# Fitting a minibinder to a basic patch on a DUF5320 protein

A surface rich in arginine and lysine invites an acidic partner, but charge alone seldom holds a protein in one orientation. This site, on a DUF5320 domain-containing protein from Acetobacteraceae, mixes basic side chains with valine, methionine and tyrosine. A binder has to cover the nonpolar groups while satisfying the polar ones beside them.

Target sequence: MSRGSSGRILSIGQKLSTALAEPDRQADGLRNLSVAPQEFVDEFHRLFAGTGVLQDQDKVRAATVLYNTLRNGAARQIELYVQMGKALLAAERKFAPEEWKLLIDRSDTLFKVPKNRAVMWRQVALAVEEGRLPLDLLPDSYSVAYVFTHYEPQRIQKAIEAGVLRPSVTRKEAEHFRRLPLTGQNAGPPPAAELDRLLEQERRLEEKLVAIRARIAELRRGAGALAG

Starting minibinder, 87 residues: SDEEVDEVLDEFRAKFGAELGDEAYEILEEIYDYMPADDDEENEDMLFDALEQFADELDIDLEEWFEFFFHNFDEDILEALLDQHNQ

Computed backbone of the complex, before any changes:
């Protein structure tokens, strides 16, 4: 009775306590969790250069614990969307195709999950199961991970080599890389294509700004009328 | 270009047997509005909700629509398609 519950709780807590309490465990925890640990260390040192923070071991330790805790949260997010996708795969395999369609068409009412999330989670989990996407490089965002499920196998390999397939990747990076030629010519966007995209983004932002300014002027006229 | 847009529309009709009515174009405008902001989880959710709404409007399969969309559309093609519709 208490052994089963206590054993599981103590095992999890023991791992965390050991990792935080011992220098080798803290260093091992940083290595195990370090998605660019040197980047964190370098930026932290740069940010607090000329302050007393870097000489305060309690503050340095607190920042290290904070970093590890937040990165563990991101890793947990990835684990959760993969687990949801695996459950969807397992269910799909139990139902006939027409039964599955009826079930998933009602996903928003039955499971309180929009159908599009279910589709994406399932496809990401399938890609991981088939070995098309490495679990340890999955994006923090499931919808970005889903973009990579559309890659050909050789494109996935190129994305890994280029550092595009990584937890912090954005959807635009993933979509852009998907459209690049697979030749050895150019791994990045052509400068002219990037310029055109940025100019179009500028145009859309200018349109939004004009609309905001018009709304502000409208409200100011109303405020003036009210004051008068 | 108009030629690229016409090719995408021809492929859409061939794959789904559907035409884009005014309601479908309104949903494409929402999709276009959500595509640029990829750092915001709310905008990502709205993008995929709008993509699902498009599939529901045309009564087409969502997975096939996702595959078609990610293969054939980017912001430039979508803008050109919307511009062509609006004349």
């Amino acid at each position: 009775m208490s052994r089963g519950s206590s054993g599981r709780i103590l095992s999890i807590g023991q791992k965390l306590s050991t990792a935080l309490a011992e220098p080798d465990r803290q260093a091992d925890g940083l290595r195990n969790l370090s998605v660019a640990p040197q980047e964190f260390v370098d930026e932290f040192h740069r940010l607090f250069a000329g302050t007393g923070v870097l000489q305060d071991q309690d503050k340095v330790r607190a920042a290290t614990v904070l970093y590890n805790t937040l990165r563990n949260g991101a890793a947990r997010q990835i684990e959760l969307y993969v687990q949801m996708g695996k459950a969807l795969l397992a269910a799909e395999r139990k139902f006939a195709p027409e039964e599955w369609k009826l079930l998933i068409d009602r996903s928003d009412t039955l499971f309180k999950v929009p159908k599009n999330r279910a589709v994406m989670w399932r496809q990401v989990a399938l890609a991981v199961e088939e070995g098309r996407l490495p679990l340890d490089l999955l994006p923090d965002s499931y919808s970005v991970a889903y973009v990579f499920t559309h890659y050909e196998p050789q494109r996935i390999q190129k994305a890994i080599e280029a550092g595009v397939l990584r937890p912090s990747v954005t959807r635009k990076e993933a979509e852009h890389f998907r459209r690049l030629p697979l030749t050895g010519q150019n791994a990045g966007p052509p400068p002219a294509a990037e310029l055109d995209r940025l100019l179009e983004q500028e145009r859309r932002l200018e349109e939004k700004l004009v609309a905001i300014r018009a709304r502000i002027a409208e409200l100011r006229r109303g405020a003036g009328a009210l004051a008068g | 270009s108009d030629e690229e847009v016409d090719e995408v529309l021809d492929e859409f009709r061939a794959k789904f047997g559907a035409e884009l009515g005014d309601e479908a174009y309104e949903i494409l405008e929402e999709i276009y509005d959500y595509m640029p902001a990829d750092d915001d989880e709310e905008n990502e959710d709205m993008l995929f909700d709008a993509l699902e709404q498009f599939a529901d409007e045309l009564d087409i399969d969502l997975e096939e629509w996702f595959e078609f969309f990610f293969h054939n559309f980017d912001e430039d093609i979508l803008e050109a398609l919307l511009d062509q519709h609006n004349q």

All structures and binding outcomes here are computed, not measured. Each step makes two replacements in the running best, initially the starting design. Residues numbered above 100 always belong to the target.

## Helices 3 and 4 and their flanking loops

At the start, the binder's helix 3 sets Phe48 against the target's Met120 and Ser143, while helix 4 brings Phe66 and Phe70 to Tyr146. Acidic binder residues pair with Arg117, Arg122, Arg171 and Lys172.

Does P36G with F48L improve complementarity with the target? No, predicted binding worsens. Gly36 lacks the backbone hydrogen bond that proline made to Lys172, and Leu48 keeps Met120 but trades Ser143 for Asn116 and Tyr142. The binder shifts, and its Asp38 lets go of Thr170 and Lys172. Either a looser backbone or the smaller side chain could be responsible.

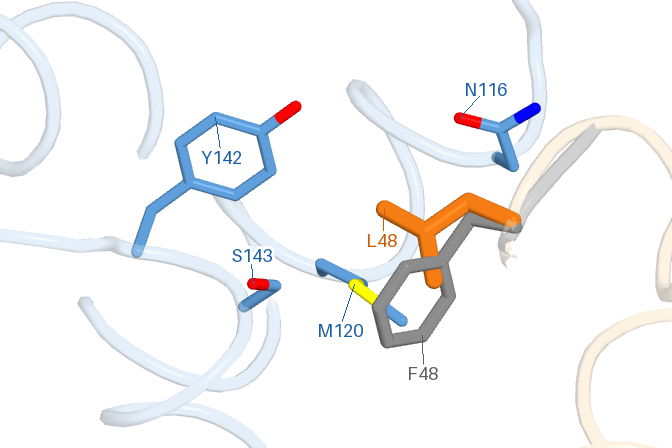
F48L, with the old side chain gray, the new one orange, and target Asn116, Met120, Tyr142 and Ser143 blue. Here and below, any dashes link polar atoms that lie close in one sampled model; only those that persist from model to model count as bonds in the text.

What binding outcome is expected of E67Q with E75S? Binding is likely to be greatly impaired, and the variant cannot be placed reliably on the target. Glu67 only grazed His150, but Glu75 formed a salt bridge with Lys172. Removing two negative charges may weaken attraction to this basic surface.

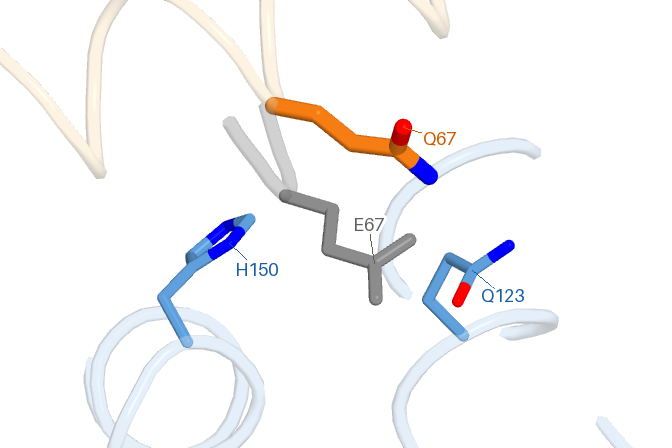
E67Q, shown with target Gln123 and His150.

Does L47D with F70T raise, lower or preserve binding? It lowers predicted binding sharply, leaving no dependable arrangement. Leu47 lay against Arg171, and Phe70 covered Tyr146 and His150 while its backbone hydrogen-bonded to Arg178. Aspartate and threonine both offer much less nonpolar surface, which probably outweighs any benefit from the added charge.

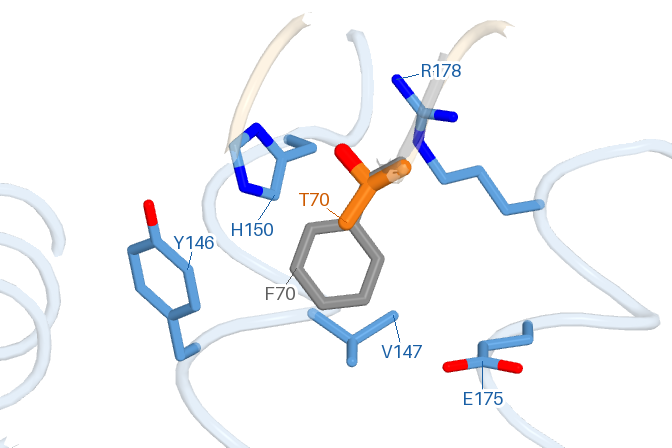
F70T overlaid on the earlier pose, with target Tyr146, His150 and Arg178.

Would a variant with E67Y and F70L outcompete the running best? No, it is predicted to lose heavily, with no clear binding mode. Leucine keeps position 70 hydrophobic but lacks the flat ring that met Tyr146 and His150. That ring may matter, although a bulky tyrosine at 67 could also disturb the fit.

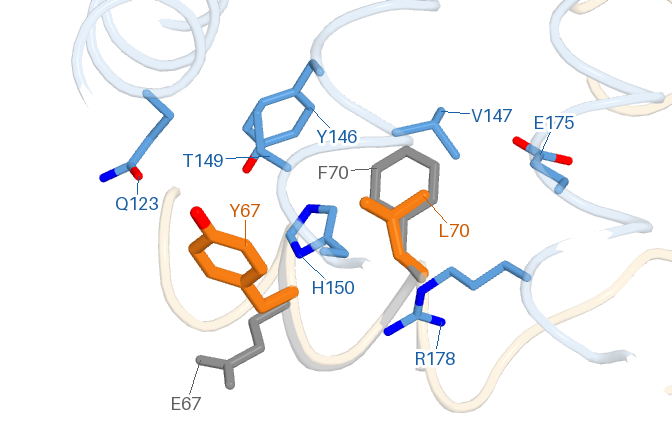
F70L and E67Y overlaid on the earlier pose, with target Gln123, Tyr146 and His150.

Does A37E with F66R make a better match to the target? No, modelled binding is far worse, and the binder's placement becomes uncertain. Ala37 only brushed Arg171, whereas Phe66 nestled among Asn116, Val119 and Tyr146. Arginine would bring positive charge into a partly nonpolar patch on an already basic target, a plausible cause of the loss.

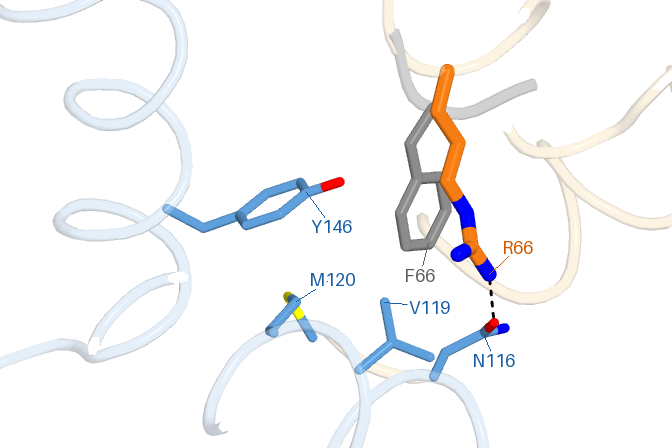
F66R, shown with target Asn116, Val119, Met120 and Tyr146.

How should E41M with F66H compare with the running best? Binding is expected to be much weaker, and no trustworthy complex emerges. Glu41 had no lasting contact with the target, so suspicion falls on position 66. Histidine retains a ring but is smaller and more polar, suggesting that aromaticity alone is insufficient beside Val119.

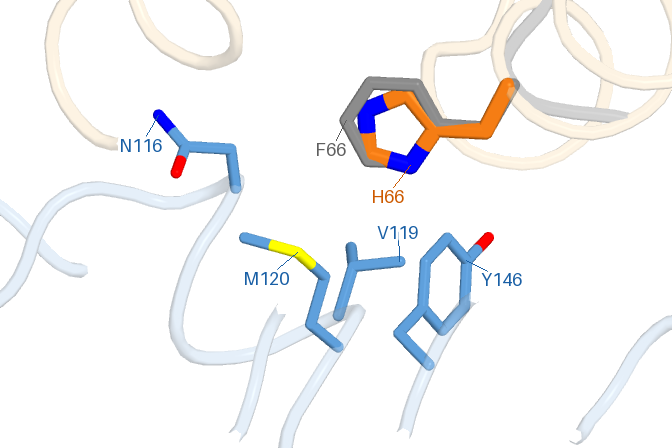
F66H overlaid on the earlier pose, with target Val119, Met120 and Tyr146.

Is binding raised, lowered or preserved by E52K with E67D? It is greatly lowered in the prediction, which settles on no orientation. Glu52 hydrogen-bonded to both the backbone and side chain of Asn116. Lysine cannot take over as an acceptor and may be repelled by Lys115. Shortening Glu67 looks milder, though its effect is not isolated.

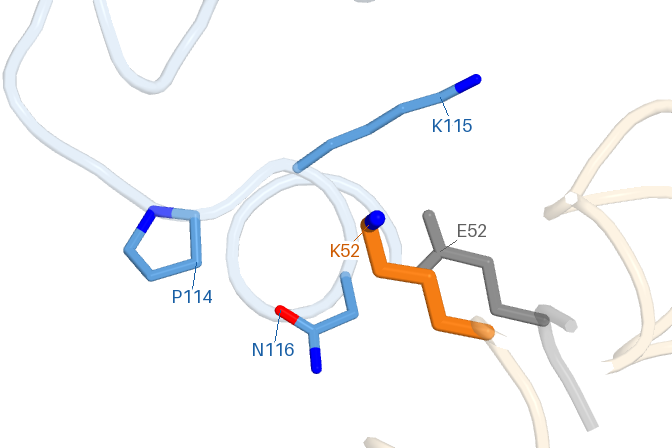
E52K, shown with target Pro114, Lys115 and Asn116.

Would E63L with F73Y win a competition against the running best? No, it is expected to fall far behind, and its contacts cannot be assigned. Glu63 rested on Val119, formed a salt bridge with Arg122 and hydrogen-bonded to Gln123. Leucine could do only the first of these jobs. Phe73, in a binder loop, scarcely reached Arg179.

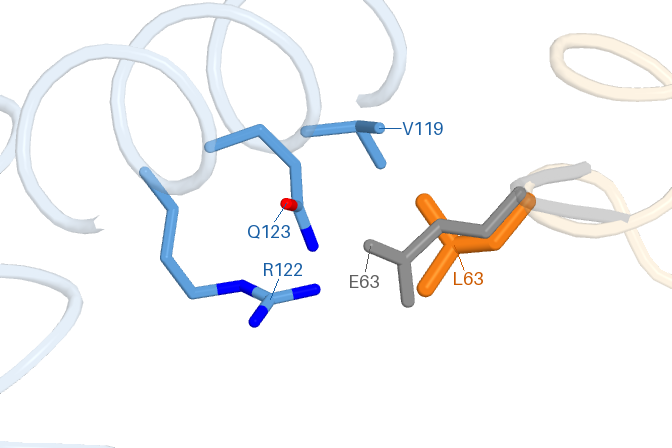
E63L overlaid on the earlier pose, with target Val119, Arg122 and Gln123.

Does E63I with F73D improve the fit? No, computed binding is again far worse, without a convincing placement. Two different hydrophobic replacements for Glu63 have now accompanied large losses, hinting that its bonds to Arg122 and Gln123 matter, although Phe73 changes both times. The starting design remains the running best.

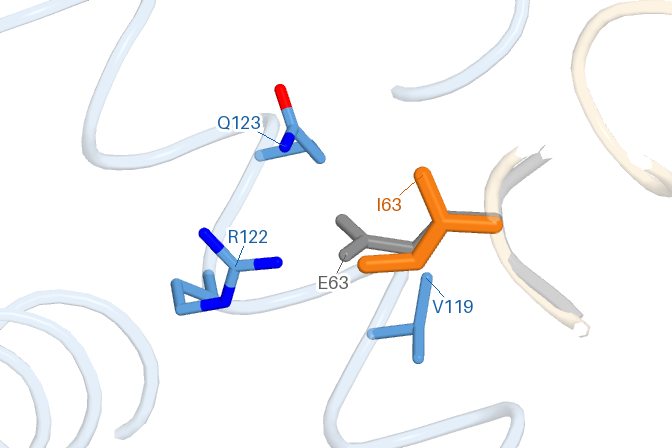
E63I overlaid on the earlier pose, with target Val119, Arg122 and Gln123.

## The Lys172 edge and the Val119 patch

What is the expected outcome of P36V with F73I? Binding is likely to be greatly improved. Val36 keeps the backbone hydrogen bond to Lys172, while Ile73 gives up the faint contact with Arg179. The binder shifts: its Ala37 backbone now bonds to Lys172 and Asp39 engages Thr170, as Asp38 releases both. Removing proline's constraint may let this loop settle differently, but an indirect effect of Ile73 is also possible. Both replacements enter the running best.

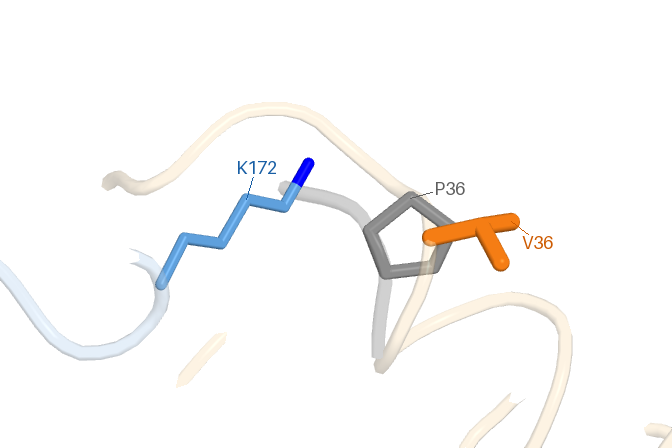
P36V beside target Lys172, with the old binder overlaid on the new pose.

Does E52Q with F66W strengthen, weaken or preserve binding? It weakens predicted binding severely. Gln52 keeps the hydrogen bond to Asn116's backbone but loses the one to its side chain. Trp66 adds Met120 to phenylalanine's partners, and new bonds appear elsewhere, yet the binder's Asp45 and Asp49 lose contacts with Arg117, and Met35 loses its bond to Arg171. The larger ring may gain local packing at the expense of surrounding polar contacts.

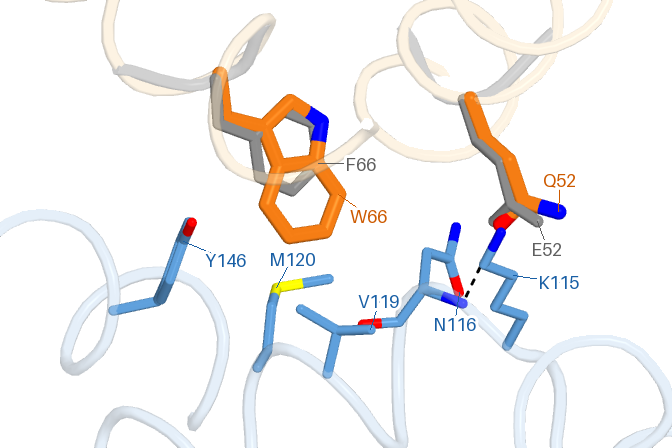
F66W and E52Q, shown with target Lys115, Asn116, Met120 and Tyr146.

Would a variant carrying E63M and F66A displace the running best? No, it is predicted to lose by a wide margin, and its position on the target is unresolved. Methionine cannot reproduce Glu63's salt bridge to Arg122, and alanine would leave most of Phe66's space beside Val119 and Tyr146 empty. Either loss might suffice.

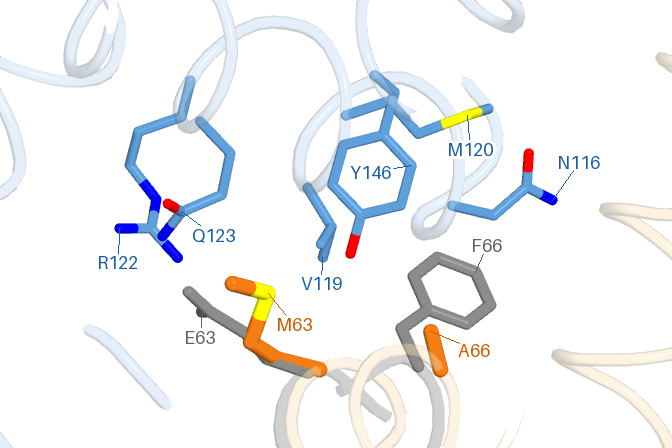
E63M and F66A overlaid on the earlier pose, with target Val119, Arg122 and Tyr146.

## The Arg171 contact and other helical positions

Does E44Q with L47G improve complementarity? No, modelled binding worsens. Gln44 still leans on Arg171, but Gly47 has no side chain to continue leucine's contact there. The binder moves, losing the links from Ala37 to Lys172 and from Asp39 to Thr170. Glycine may both remove packing and loosen helix 3.

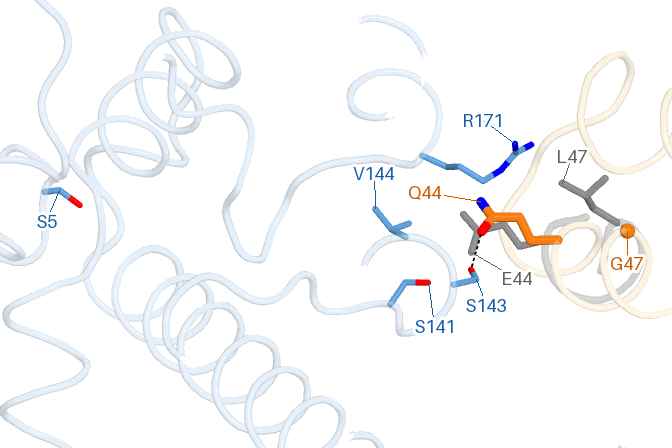
E44Q and L47G, shown with target Ser143, Val144 and Arg171.

What should be expected of E11D with E41D? Predicted binding is comparable to that of the running best. Neither binder position touches the target consistently, before or after, and both keep their charge, which probably explains the indifference. The replacements are not carried forward.

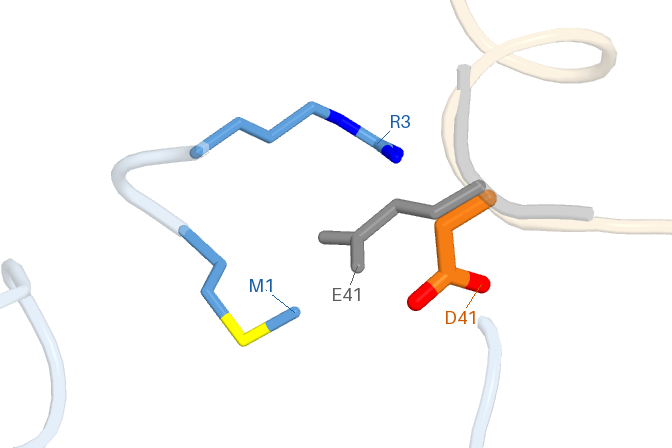
E41D, shown with the target's Met1 and Arg3.

Does E44L with F66M raise, lower or maintain binding? It raises predicted binding, and both replacements are kept. Leu44 lies against Arg171 as glutamate did, perhaps suiting the arginine's hydrocarbon stem. Met66 retains Val119 and Tyr146 and exchanges Asn116 for Met120; its flexible, nonpolar chain may fill this space without tryptophan's bulk. The binder's Asp39 gains contacts with Arg171 but drops its hydrogen bond to Thr170, and Asp74 leaves Arg179. The gain cannot be assigned to either replacement alone.

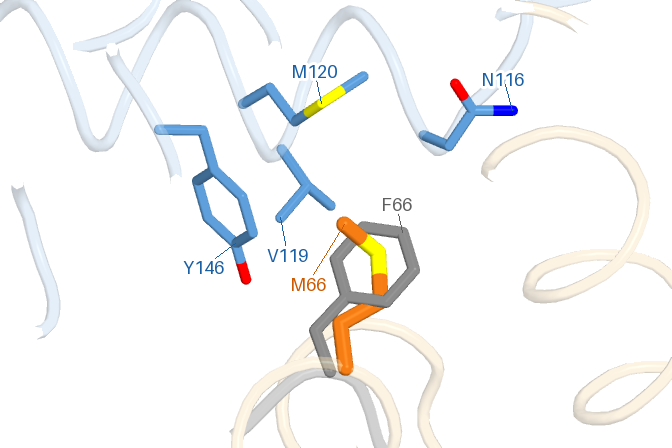
F66M, shown with target Asn116, Val119, Met120 and Tyr146.

Would A37D with L44A outcompete the running best? No, the prediction is that it would lose. Asp37 lacks alanine's backbone bond to Lys172, and Ala44 gives up Arg171, merely skimming Ser143. The binder's Met35 also loses its bond to Arg171. A salt bridge from Glu75 to Lys172 returns, but apparently cannot compensate.

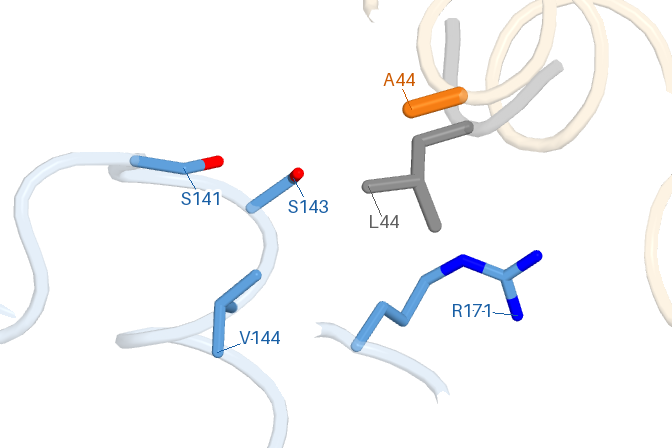
L44A, shown with target Ser143, Val144 and Arg171.

## The His150 edge

Does E67H with H71V improve complementarity at the interface? Yes, computed binding improves, and both replacements are kept. Glu67 only grazed Tyr146 and His150, whereas His67 rests against His150 and hydrogen-bonds to it. His71 had occupied that contact, but the smaller Val71 just brushes His150 and Arg178. Moving the histidine one helical turn may give it a better approach. The binder's Met66 also gains Asn116, Phe70 gains Val147, and Asp74 returns to Arg179.

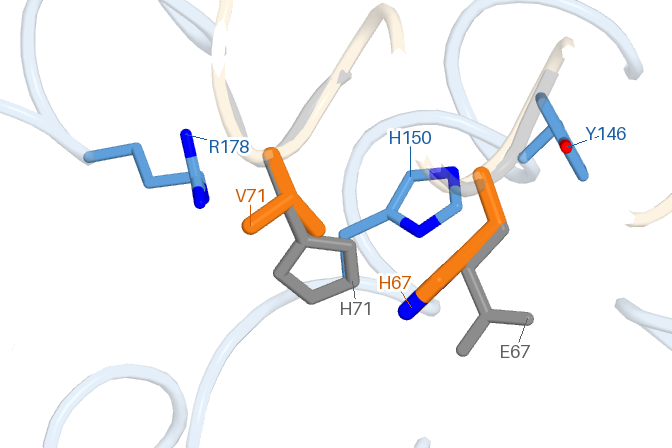
E67H and H71V, shown with target Tyr146, His150 and Arg178.

## The whole interface

The best design overall carries P36V, E44L, F66M, E67H, H71V and F73I. It is predicted to bind far better than the start, with a confidently modelled interface.

Final sequence: SDEEVDEVLDEFRAKFGAELGDEAYEILEEIYDYMVADDDEENLDMLFDALEQFADELDIDLEEWMHFFFVNIDEDILEALLDQHNQ

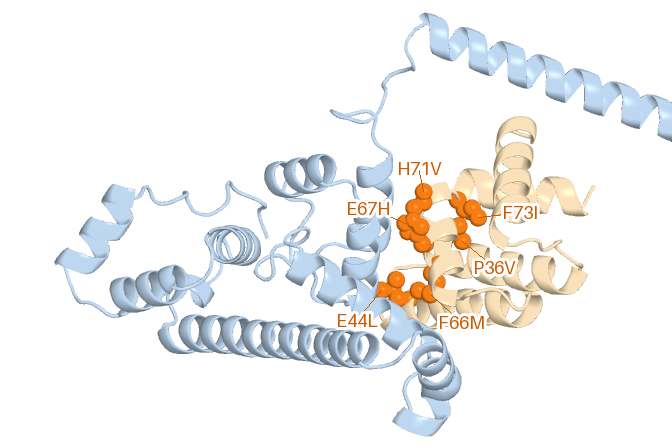
The final complex, with the target pale blue, the binder pale orange and side chains that differ from the start as orange spheres.

What does this target want from a binder? Because the replacements come in pairs, preferences at single positions are inferences. The predictions favor a nonpolar center, with binder Phe48, Met66 and Phe70 together covering Val119, Met120, Tyr146 and Val147. Position 66 appears to need a substantial hydrophobic side chain, methionine or phenylalanine, while phenylalanine is the best-supported choice at 48 and 70.

Around that center, they favor acids with specific partners: Asp45 and Asp49 for Arg117, Glu52 for Asn116, and Glu63 for Arg122 and Gln123. At one edge, Leu44 and Leu47 lie against Arg171, while Asp39 and the backbone of binder residues 35 to 37 hold the stretch from Thr170 to Lys172. At the other, His67, accompanied by Val71, meets His150.

The predictions argue against charged, polar, tiny or oversized side chains at 66, against giving up the acids at 52 and 63, and against trimming the side chains at 44, 47, 48 or 70. Extra negative charge is no shortcut, even on this basic surface: the favored design has two fewer acidic residues than the start.